# Fitting a nanobody to a methyltransferase surface

The nanobody covers a patch of strands flanked by helices, where aromatic and aliphatic side chains lie among charged ones. This surface belongs to the target, a methyltransferase domain-containing protein from candidate phyla bacteria.

Target sequence: MIEKNIKKDWSEYYELTKNKPPSKLLIKALSYVKNKGKAVDIGGGGLKDTRYLLAEGFDVAVIDSSELMAKEAEKITSDKLHYFVVSFDRFNFPESTFNIANAQFSLSFNPPATFDDVFRNIKNSLVEGGIFCGQLFGVRDEWKDKPNMIFHTKEQVGKLFSDMEIIYFREEEKDDKTANGTPKHWHVFHIIARRP

Starting nanobody: EVQLLESGGGLVQPGGSLRLSCAASGRLSSRTILAWFRQAPGKERELVSEIFREGVIDYADSVKGRFTISRDNSKNTLYLQMNSLKPEDTAVYYCNAFMRRGSDLLQYWGQGTLVTVSS

Structure prediction before any mutation:
Amino acid sequence: MIEKNIKKDWSEYYELTKNKPPSKLLIKALSYVKNKGKAVDIGGGGLKDTRYLLAEGFDVAVIDSSELMAKEAEKITSDKLHYFVVSFDRFNFPESTFNIANAQFSLSFNPPATFDDVFRNIKNSLVEGGIFCGQLFGVRDEWKDKPNMIFHTKEQVGKLFSDMEIIYFREEEKDDKTANGTPKHWHVFHIIARRP
Amino acid sequence: EVQLLESGGGLVQPGGSLRLSCAASGRLSSRTILAWFRQAPGKERELVSEIFREGVIDYADSVKGRFTISRDNSKNTLYLQMNSLKPEDTAVYYCNAFMRRGSDLLQYWGQGTLVTVSS
């Protein structure tokens, strides 16, 4: 009974998001990518960004802890797609491999205890000149007290990117809706950064 | 340490044009991200346009094709050319600068300039 309702909610979320256009931040970030080689899509969900990256000519590794991502990935016929149903802390990020790391609304769902290691691994997985793009939730986000999520101050974000070149930074704070229409106060940092 | 001062607002009829300026008191580097925001009565502040690294420019959908953002580094000034103005463009327009000092992420806001589009 509870299992049935939980599975329905997850399936409904993935169906709502899988046909959406690619993230605007990812499109902006691609203008800074010199070589369309390898990409990692961190928290790929319904694969809107993965499909975009494949269409742009990348070899794509996509990571998501949900089996629903794998079901969507199986619908894509491409030898350039590699999908992994795994938590971020258990993925073996190869060193100096990716030309772009895409993390759209995903990293703040990583548990605090492993976040710093995961983030370091993501940065180290970029080639020289490689691009990170994604968001981090701020400490004024309405979800700030939820367990197993991490939230940052602007000062903490600055420290996380201290060894990278920030190409784009926007702090956004607004009242809007979640994907399922629930009102929510958002506090979000949007970042594009280059590994020097 | 940087102060931003907007100017060029005023009353204009629909279809008219205005050019906003934002003069910076401190030196802006080539790495500075510059933006225009606006806040209409009763609404939240929204991004209008921005210039970021390597001259990449973005516009809100509602102003594309009508507004042009530019910067003049020799005058330390950001501009917004607003053409084909509509009553919906009525707002206080704010200049914003983002820059980095070490690990510090610094944002500066101007006091705003009022643009009123009305017959």

Numbering runs sequentially along each chain, with no antibody scheme. Each trial makes swaps in the template, the best design so far, and is compared with it. All structures and effects on binding here are a prediction model's presumably sensible guesses, and none has been measured.

## 1. Phe52→Asp and Ser103→Ala

What happens with Phe52→Asp in CDR2 and Ser103→Ala in CDR3?

The pair underperforms in silico. Phe52 rests against the target's Lys28, Tyr32 and Tyr168. Asp52 forms a salt bridge to Lys28 and a hydrogen bond to Tyr32 but gives up Tyr168, and binder Arg53 loses its backbone hydrogen bond to Tyr32. Ala103 only grazes target Lys159, where serine packed.

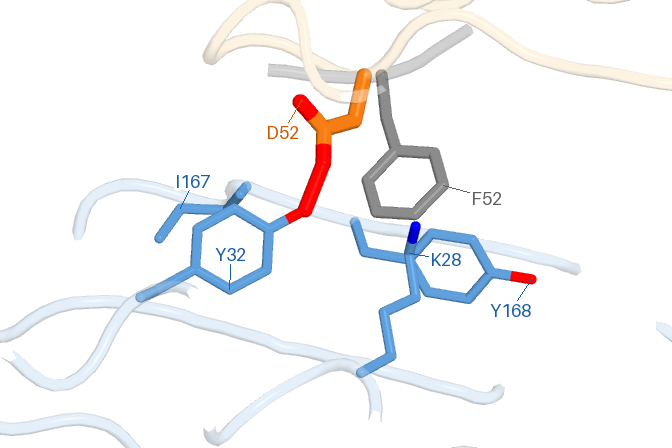
Phe52→Asp, with the old side chain gray, the new one orange and target Lys28, Tyr32, Ile167 and Tyr168 blue. Dashes in these pictures mark polar contacts in a single prediction; the text goes by what most predictions agree on, which may be fewer bonds.

## 2. Phe52→Asp

How does Phe52→Asp fare alone?

It is also inferior by the score, so this setback needs no second swap. Aspartate hydrogen-bonds to target Tyr32, but the ring's packing against target Lys28 and Tyr168 disappears, as does binder Arg53's backbone bond. On this template, the polar contact apparently cannot repay those losses.

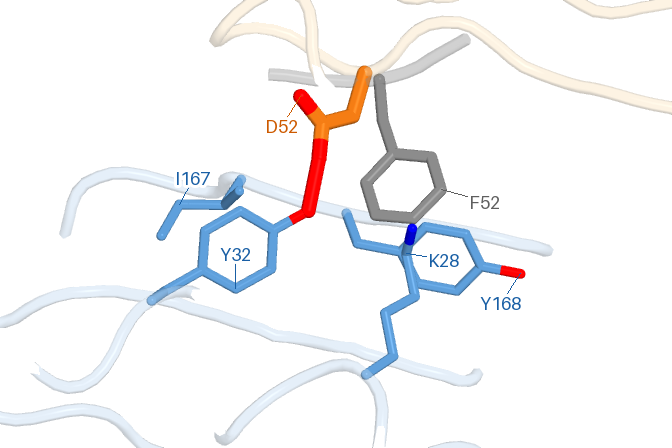
Phe52→Asp beside target Lys28, Tyr32 and Tyr168.

## 3. Glu54→Arg

What does reversing a CDR2 charge with Glu54→Arg do?

The variant underperforms badly in silico. Glu54 lies against target Tyr32 and pairs with target Arg194, whereas the variant cannot be placed reliably. Trading attraction for repulsion may be the cause, at least with the loop as it stands.

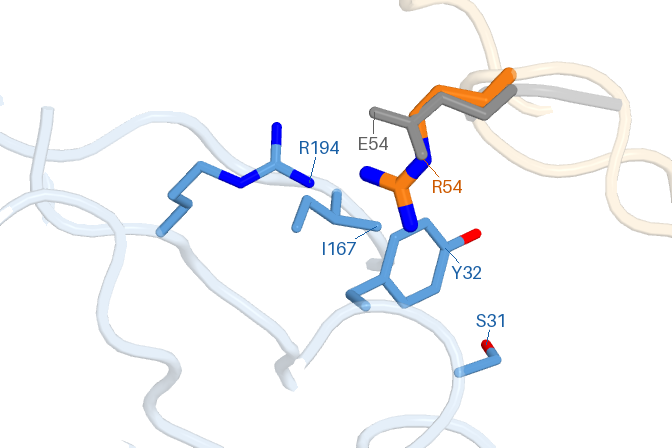
Glu54→Arg overlaid on the template's pose, near target Tyr32, Ile167 and Arg194.

## 4. Asn96→Arg and Phe98→Ser

How does CDR3 take Asn96→Arg with Phe98→Ser?

By the score, the result is far inferior, and its placement is uncertain. In the template, Asn96 hydrogen-bonds to target Arg170 and Phe98 meets target Phe169. One swap would bring positive charges together and the other removes an aromatic contact, so either could be responsible.

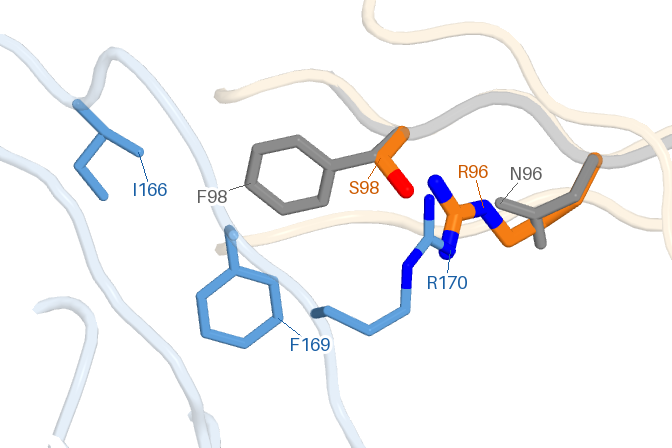
Asn96→Arg and Phe98→Ser overlaid on the template's pose, near target Ile166, Phe169 and Arg170.

## 5. Glu50→Arg and Ser103→Leu

What follows from Glu50→Arg in CDR2 plus Ser103→Leu in CDR3?

This design underperforms heavily in silico and yields no dependable complex. Glu50 forms salt bridges with target Lys28 and Arg170 and hydrogen-bonds to target Tyr168, a setting likely to repel arginine. Leucine, replacing a small residue against target Lys159, may share the blame.

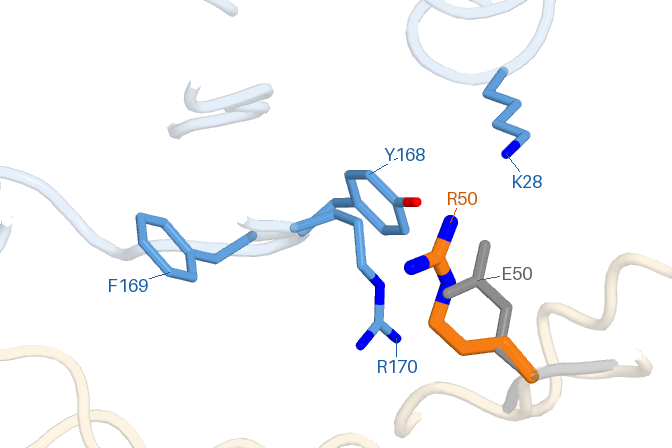
Glu50→Arg overlaid on the template's pose, among target Lys28, Tyr168 and Arg170.

## 6. Ser103→Asn and Leu105→Gly

Where do the CDR3 swaps Ser103→Asn and Leu105→Gly leave the design?

They leave it far inferior by the score, with no convincing placement. Leu105 nestles among target Lys154, Val157, Gly158 and Phe169, and glycine would leave that space empty. This is a plausible cause, though asparagine's effect beside target Lys159 is not isolated.

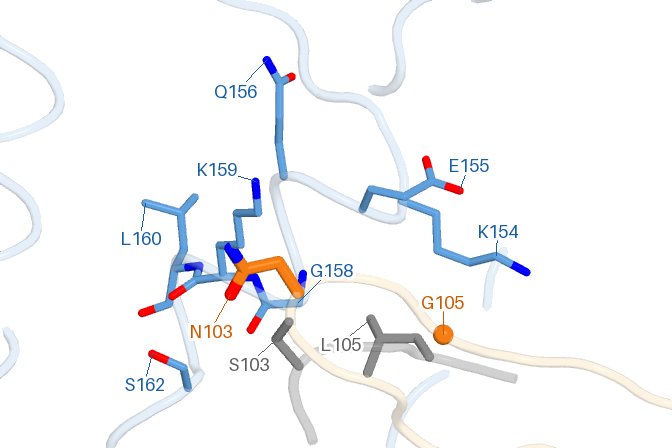
Ser103→Asn and Leu105→Gly overlaid on the template's pose, by target Lys154, Gly158 and Lys159.

## 7. Glu54→Arg and Gln107→Glu

What if Glu54→Arg comes with Gln107→Glu in CDR3?

The combination underperforms in silico. Arg54 holds no lasting contact, abandoning target Tyr32 and Arg194, and CDR3 loses packing against target Val157 and Lys159. Where Gln107 merely brushed the surface, Glu107 forms a salt bridge with target Lys154, albeit near target Glu171. That bridge may explain why the drop is milder than with Glu54→Arg alone.

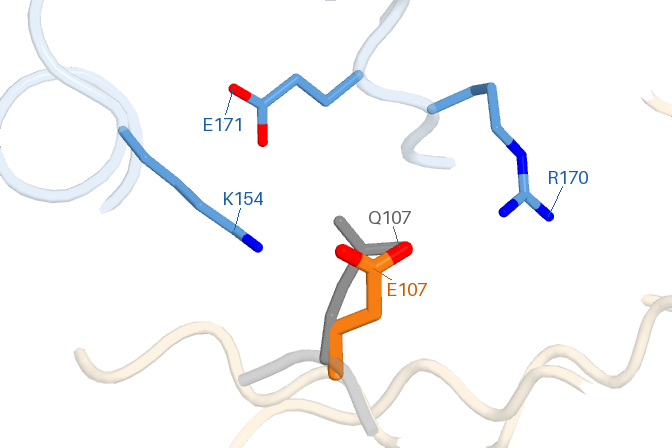
Gln107→Glu beside target Lys154, Arg170 and Glu171.

## 8. Glu50→Val and Leu105→Ile

What comes of Glu50→Val together with Leu105→Ile?

The variant is greatly inferior by the score, and its contacts cannot be read with confidence. Valine cannot reproduce Glu50's salt bridges to target Lys28 and Arg170. Isoleucine branches nearer the backbone than leucine and may fit less well by target Val157 and Phe169.

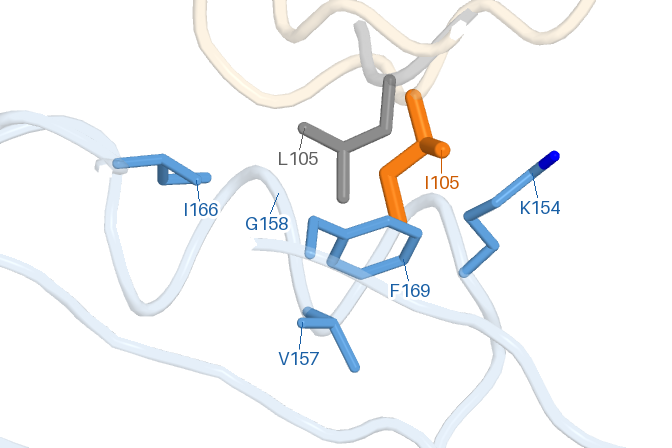
Leu105→Ile overlaid on the template's pose, among target Lys154, Val157 and Phe169.

## 9. Ser103→Leu and Gln107→Trp

How do the larger side chains of Ser103→Leu and Gln107→Trp fare?

They underperform by a wide margin in silico, leaving the complex ill defined. Ser103 sits against target Lys159, while Gln107 skims target Lys154, Arg170 and Glu171. Hydrophobic bulk may suit these charged surroundings poorly, but neither swap is tested alone.

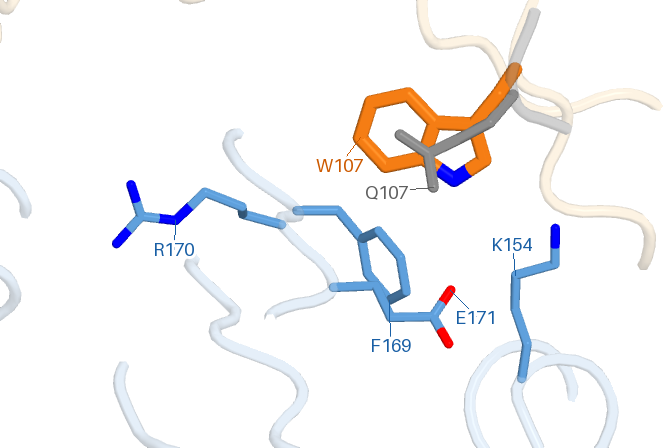
Gln107→Trp near target Lys154, Arg170 and Glu171.

## 10. Arg53→Leu

What is the effect of Arg53→Leu in CDR2?

The design is about level by the score, so the template stays. Leucine keeps the backbone hydrogen bond to target Tyr32 and the packing against target Glu165 and Ile167. It loses the salt bridge to Glu165 but also removes a like charge near target Arg194, changes that may cancel.

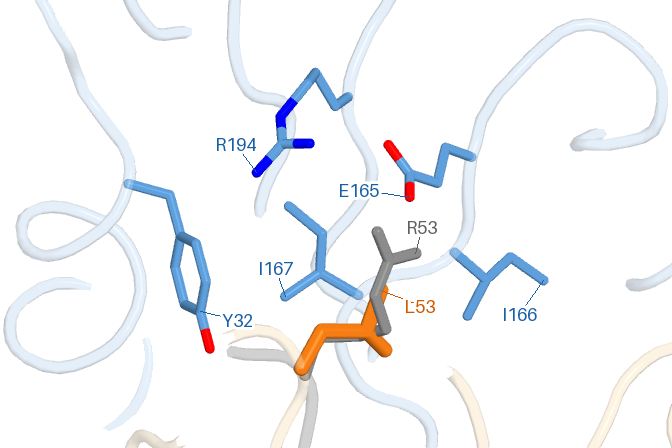
Arg53→Leu beside target Tyr32, Glu165, Ile167 and Arg194.

## 11. Glu54→Asp

How does the shorter acid of Glu54→Asp compare?

It underperforms sharply in silico, and no trustworthy arrangement emerges. With one methylene fewer, aspartate may miss glutamate's contacts with target Tyr32 and Arg194. On this template, reach seems to matter as well as charge.

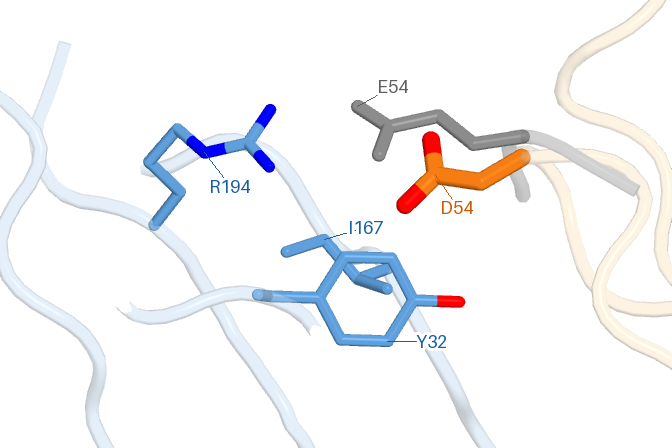
Glu54→Asp overlaid on the template's pose, near target Tyr32, Ile167 and Arg194.

## 12. Leu105→Lys

What does Leu105→Lys do in CDR3?

It makes the design far inferior by the score, without a reliable placement. Lysine would carry a charge into leucine's largely nonpolar niche by target Val157 and Phe169, close to the positive target Lys154. All the variants at this position are consistent with a preference for leucine.

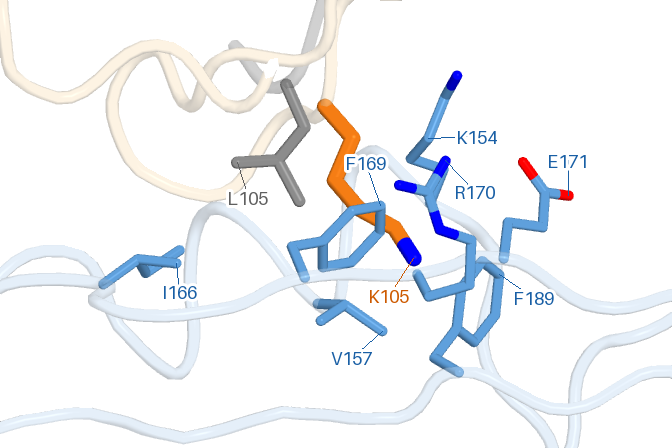
Leu105→Lys overlaid on the template's pose, among target Lys154, Val157 and Phe169.

## 13. Phe52→Asp and Arg53→Thr

What happens when Phe52→Asp is joined by Arg53→Thr?

The pair outperforms the template in silico, and both swaps are carried forward. Thr53 gives up arginine's bonds to target Tyr32 and Glu165, and instead hydrogen-bonds to the backbone of target Ile167 through its own backbone and hydroxyl. Asp52 trades ring packing for a hydrogen bond to Tyr32 and a salt bridge to target Lys28, which binder Glu50 releases.

Since Asp52 alone was inferior, threonine appears to make the difference, perhaps by fastening the loop to the target strand. Whether it would help without Asp52 is untested.

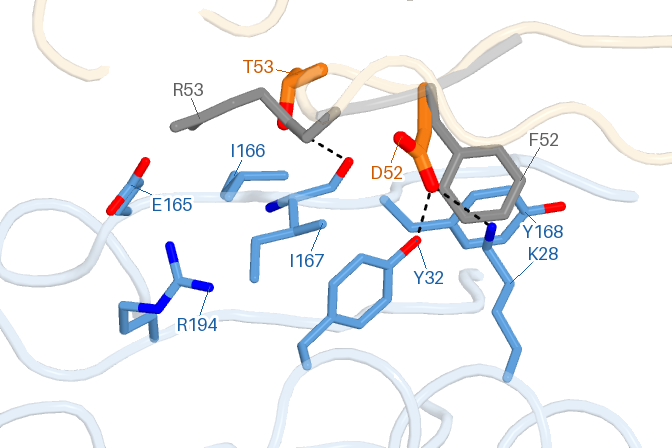
Phe52→Asp and Arg53→Thr beside target Lys28, Tyr32, Glu165 and Ile167.

## 14. Met99→Arg

How does the new template respond to Met99→Arg in CDR3?

The variant is far inferior by the score. Neither side chain touches the target consistently, so direct contacts do not explain this. Elsewhere, binder Thr53 loses its backbone pairing with target Ile167, and binder Glu50 its hydrogen bond to target Tyr168, suggesting an indirect shift.

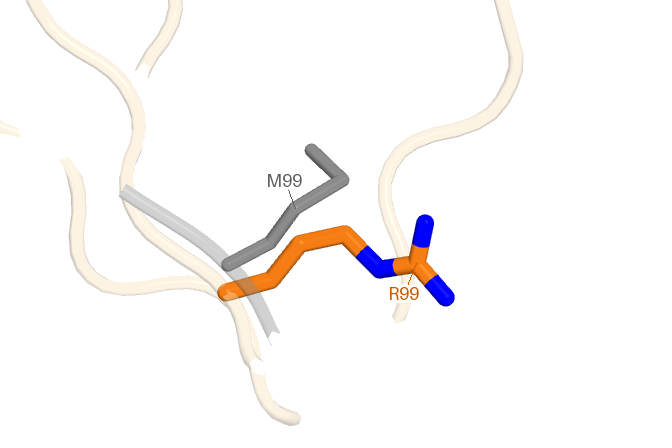
Met99→Arg, with no target residue near enough to draw.

## 15. Glu54→Arg and Val56→Gly

What do Glu54→Arg and Val56→Gly do to this version of CDR2?

Together they are superior by the score and enter the template. Glu54 now lies near the like-charged target Glu165. Arg54 forms a salt bridge there and leans on target Tyr32 and Ile167, though target Arg194 turns from partner to like charge. Gly56 loses most of valine's contact with Tyr32.

Arg54 appeared in inferior designs earlier, so the swaps at 52 and 53, glycine's flexibility, or both may be what accommodates it.

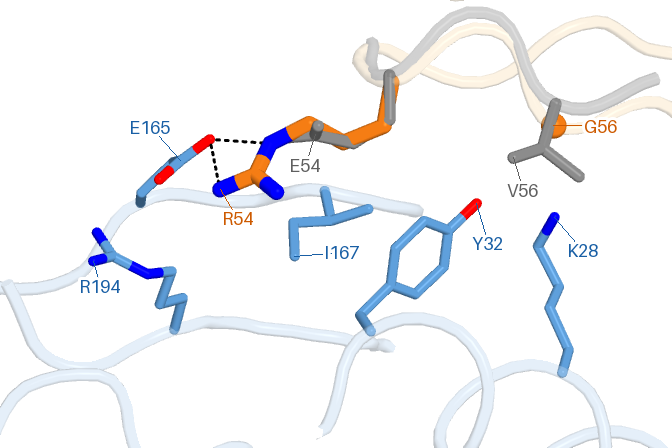
Glu54→Arg and Val56→Gly near target Tyr32, Glu165, Ile167 and Arg194.

## 16. Thr53→Met and Phe98→Trp

What results from Thr53→Met with Phe98→Trp?

In silico, the design underperforms severely, and its position on the target is unclear. Methionine lacks the hydroxyl that Thr53 offers the backbone of target Ile167, while tryptophan may be too large for Phe98's place against target Phe169. Their effects cannot be separated.

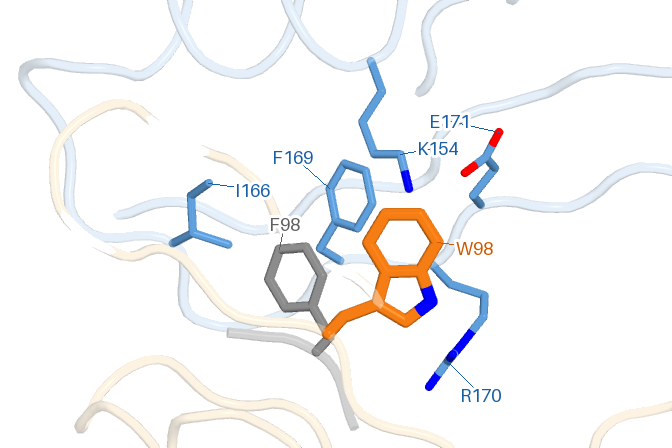
Phe98→Trp overlaid on the template's pose, near target Ile166, Phe169 and Arg170.

## 17. Thr53→Asn

How does an exchange of polar residues, Thr53→Asn, turn out?

It is far inferior by the score and gives no credible complex. Asparagine can form hydrogen bonds, but its longer, planar side chain probably cannot copy threonine's fit against target Ile167. Although arginine and leucine were interchangeable in the starting loop, the remodelled loop seems more selective.

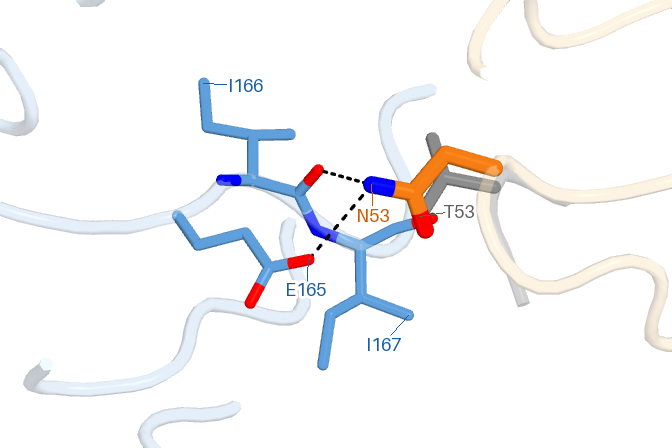
Thr53→Asn beside target Glu165, Ile166 and Ile167.

## 18. Arg100→Gln

What does removing a CDR3 charge with Arg100→Gln do?

The variant outperforms the template in silico and replaces it. Arg100 hydrogen-bonds to the target backbone at Gly158, Phe161 and Met164. Gln100 exchanges the Gly158 bond for one to target Ile166, against which it still packs.

Binder Phe98 now also reaches Ile166, and binder Leu105 gains a backbone hydrogen bond to target Lys154, although binder Glu44 and Asn96 lose contacts. The shorter amide may let CDR3 settle more snugly.

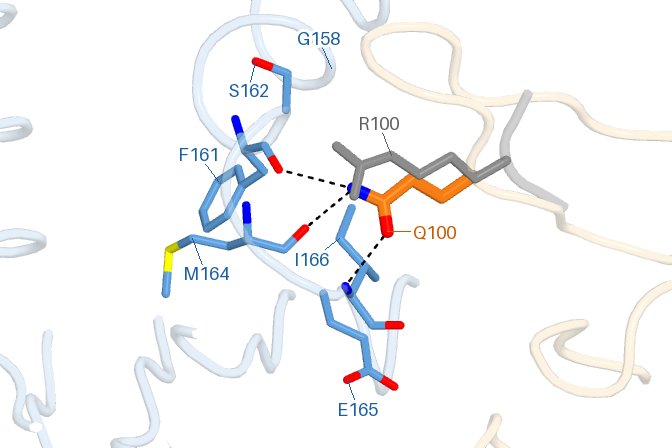
Arg100→Gln among target Gly158, Phe161, Met164 and Ile166.

## What the target wants

The best design overall carries Phe52→Asp, Arg53→Thr, Glu54→Arg, Val56→Gly and Arg100→Gln. It is far superior to the start by the score, and its interface is predicted with confidence.

Final nanobody: EVQLLESGGGLVQPGGSLRLSCAASGRLSSRTILAWFRQAPGKERELVSEIDTRGGIDYADSVKGRFTISRDNSKNTLYLQMNSLKPEDTAVYYCNAFMQRGSDLLQYWGQGTLVTVSS

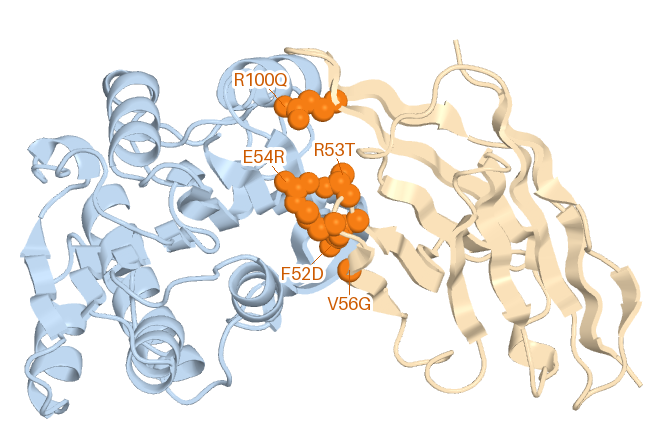
The final complex, with the target pale blue, the binder pale orange and side chains that differ from the start as orange spheres.

The predictions favor a binder that hydrogen-bonds to the target's backbone between Phe161 and Ile167, using threonine at binder position 53 and glutamine at 100. Beside these, they favor acids at 50, 52 and 58 to meet target Arg170 and Lys28, with phenylalanine at 98 and leucine at 105 covering the nonpolar patch around target Phe169. Binder Asp52 and Arg54 are favored only alongside neighboring swaps, so CDR2 is best judged as a unit.

The predictions argue against a positive charge at 105, arginine at 99, and replacing Thr53 once it pairs with the strand. Less certainly, because those swaps came in pairs, they also discourage removing the acid at 50, resizing the side chain at 98, or adding hydrophobic bulk at 103 and 107.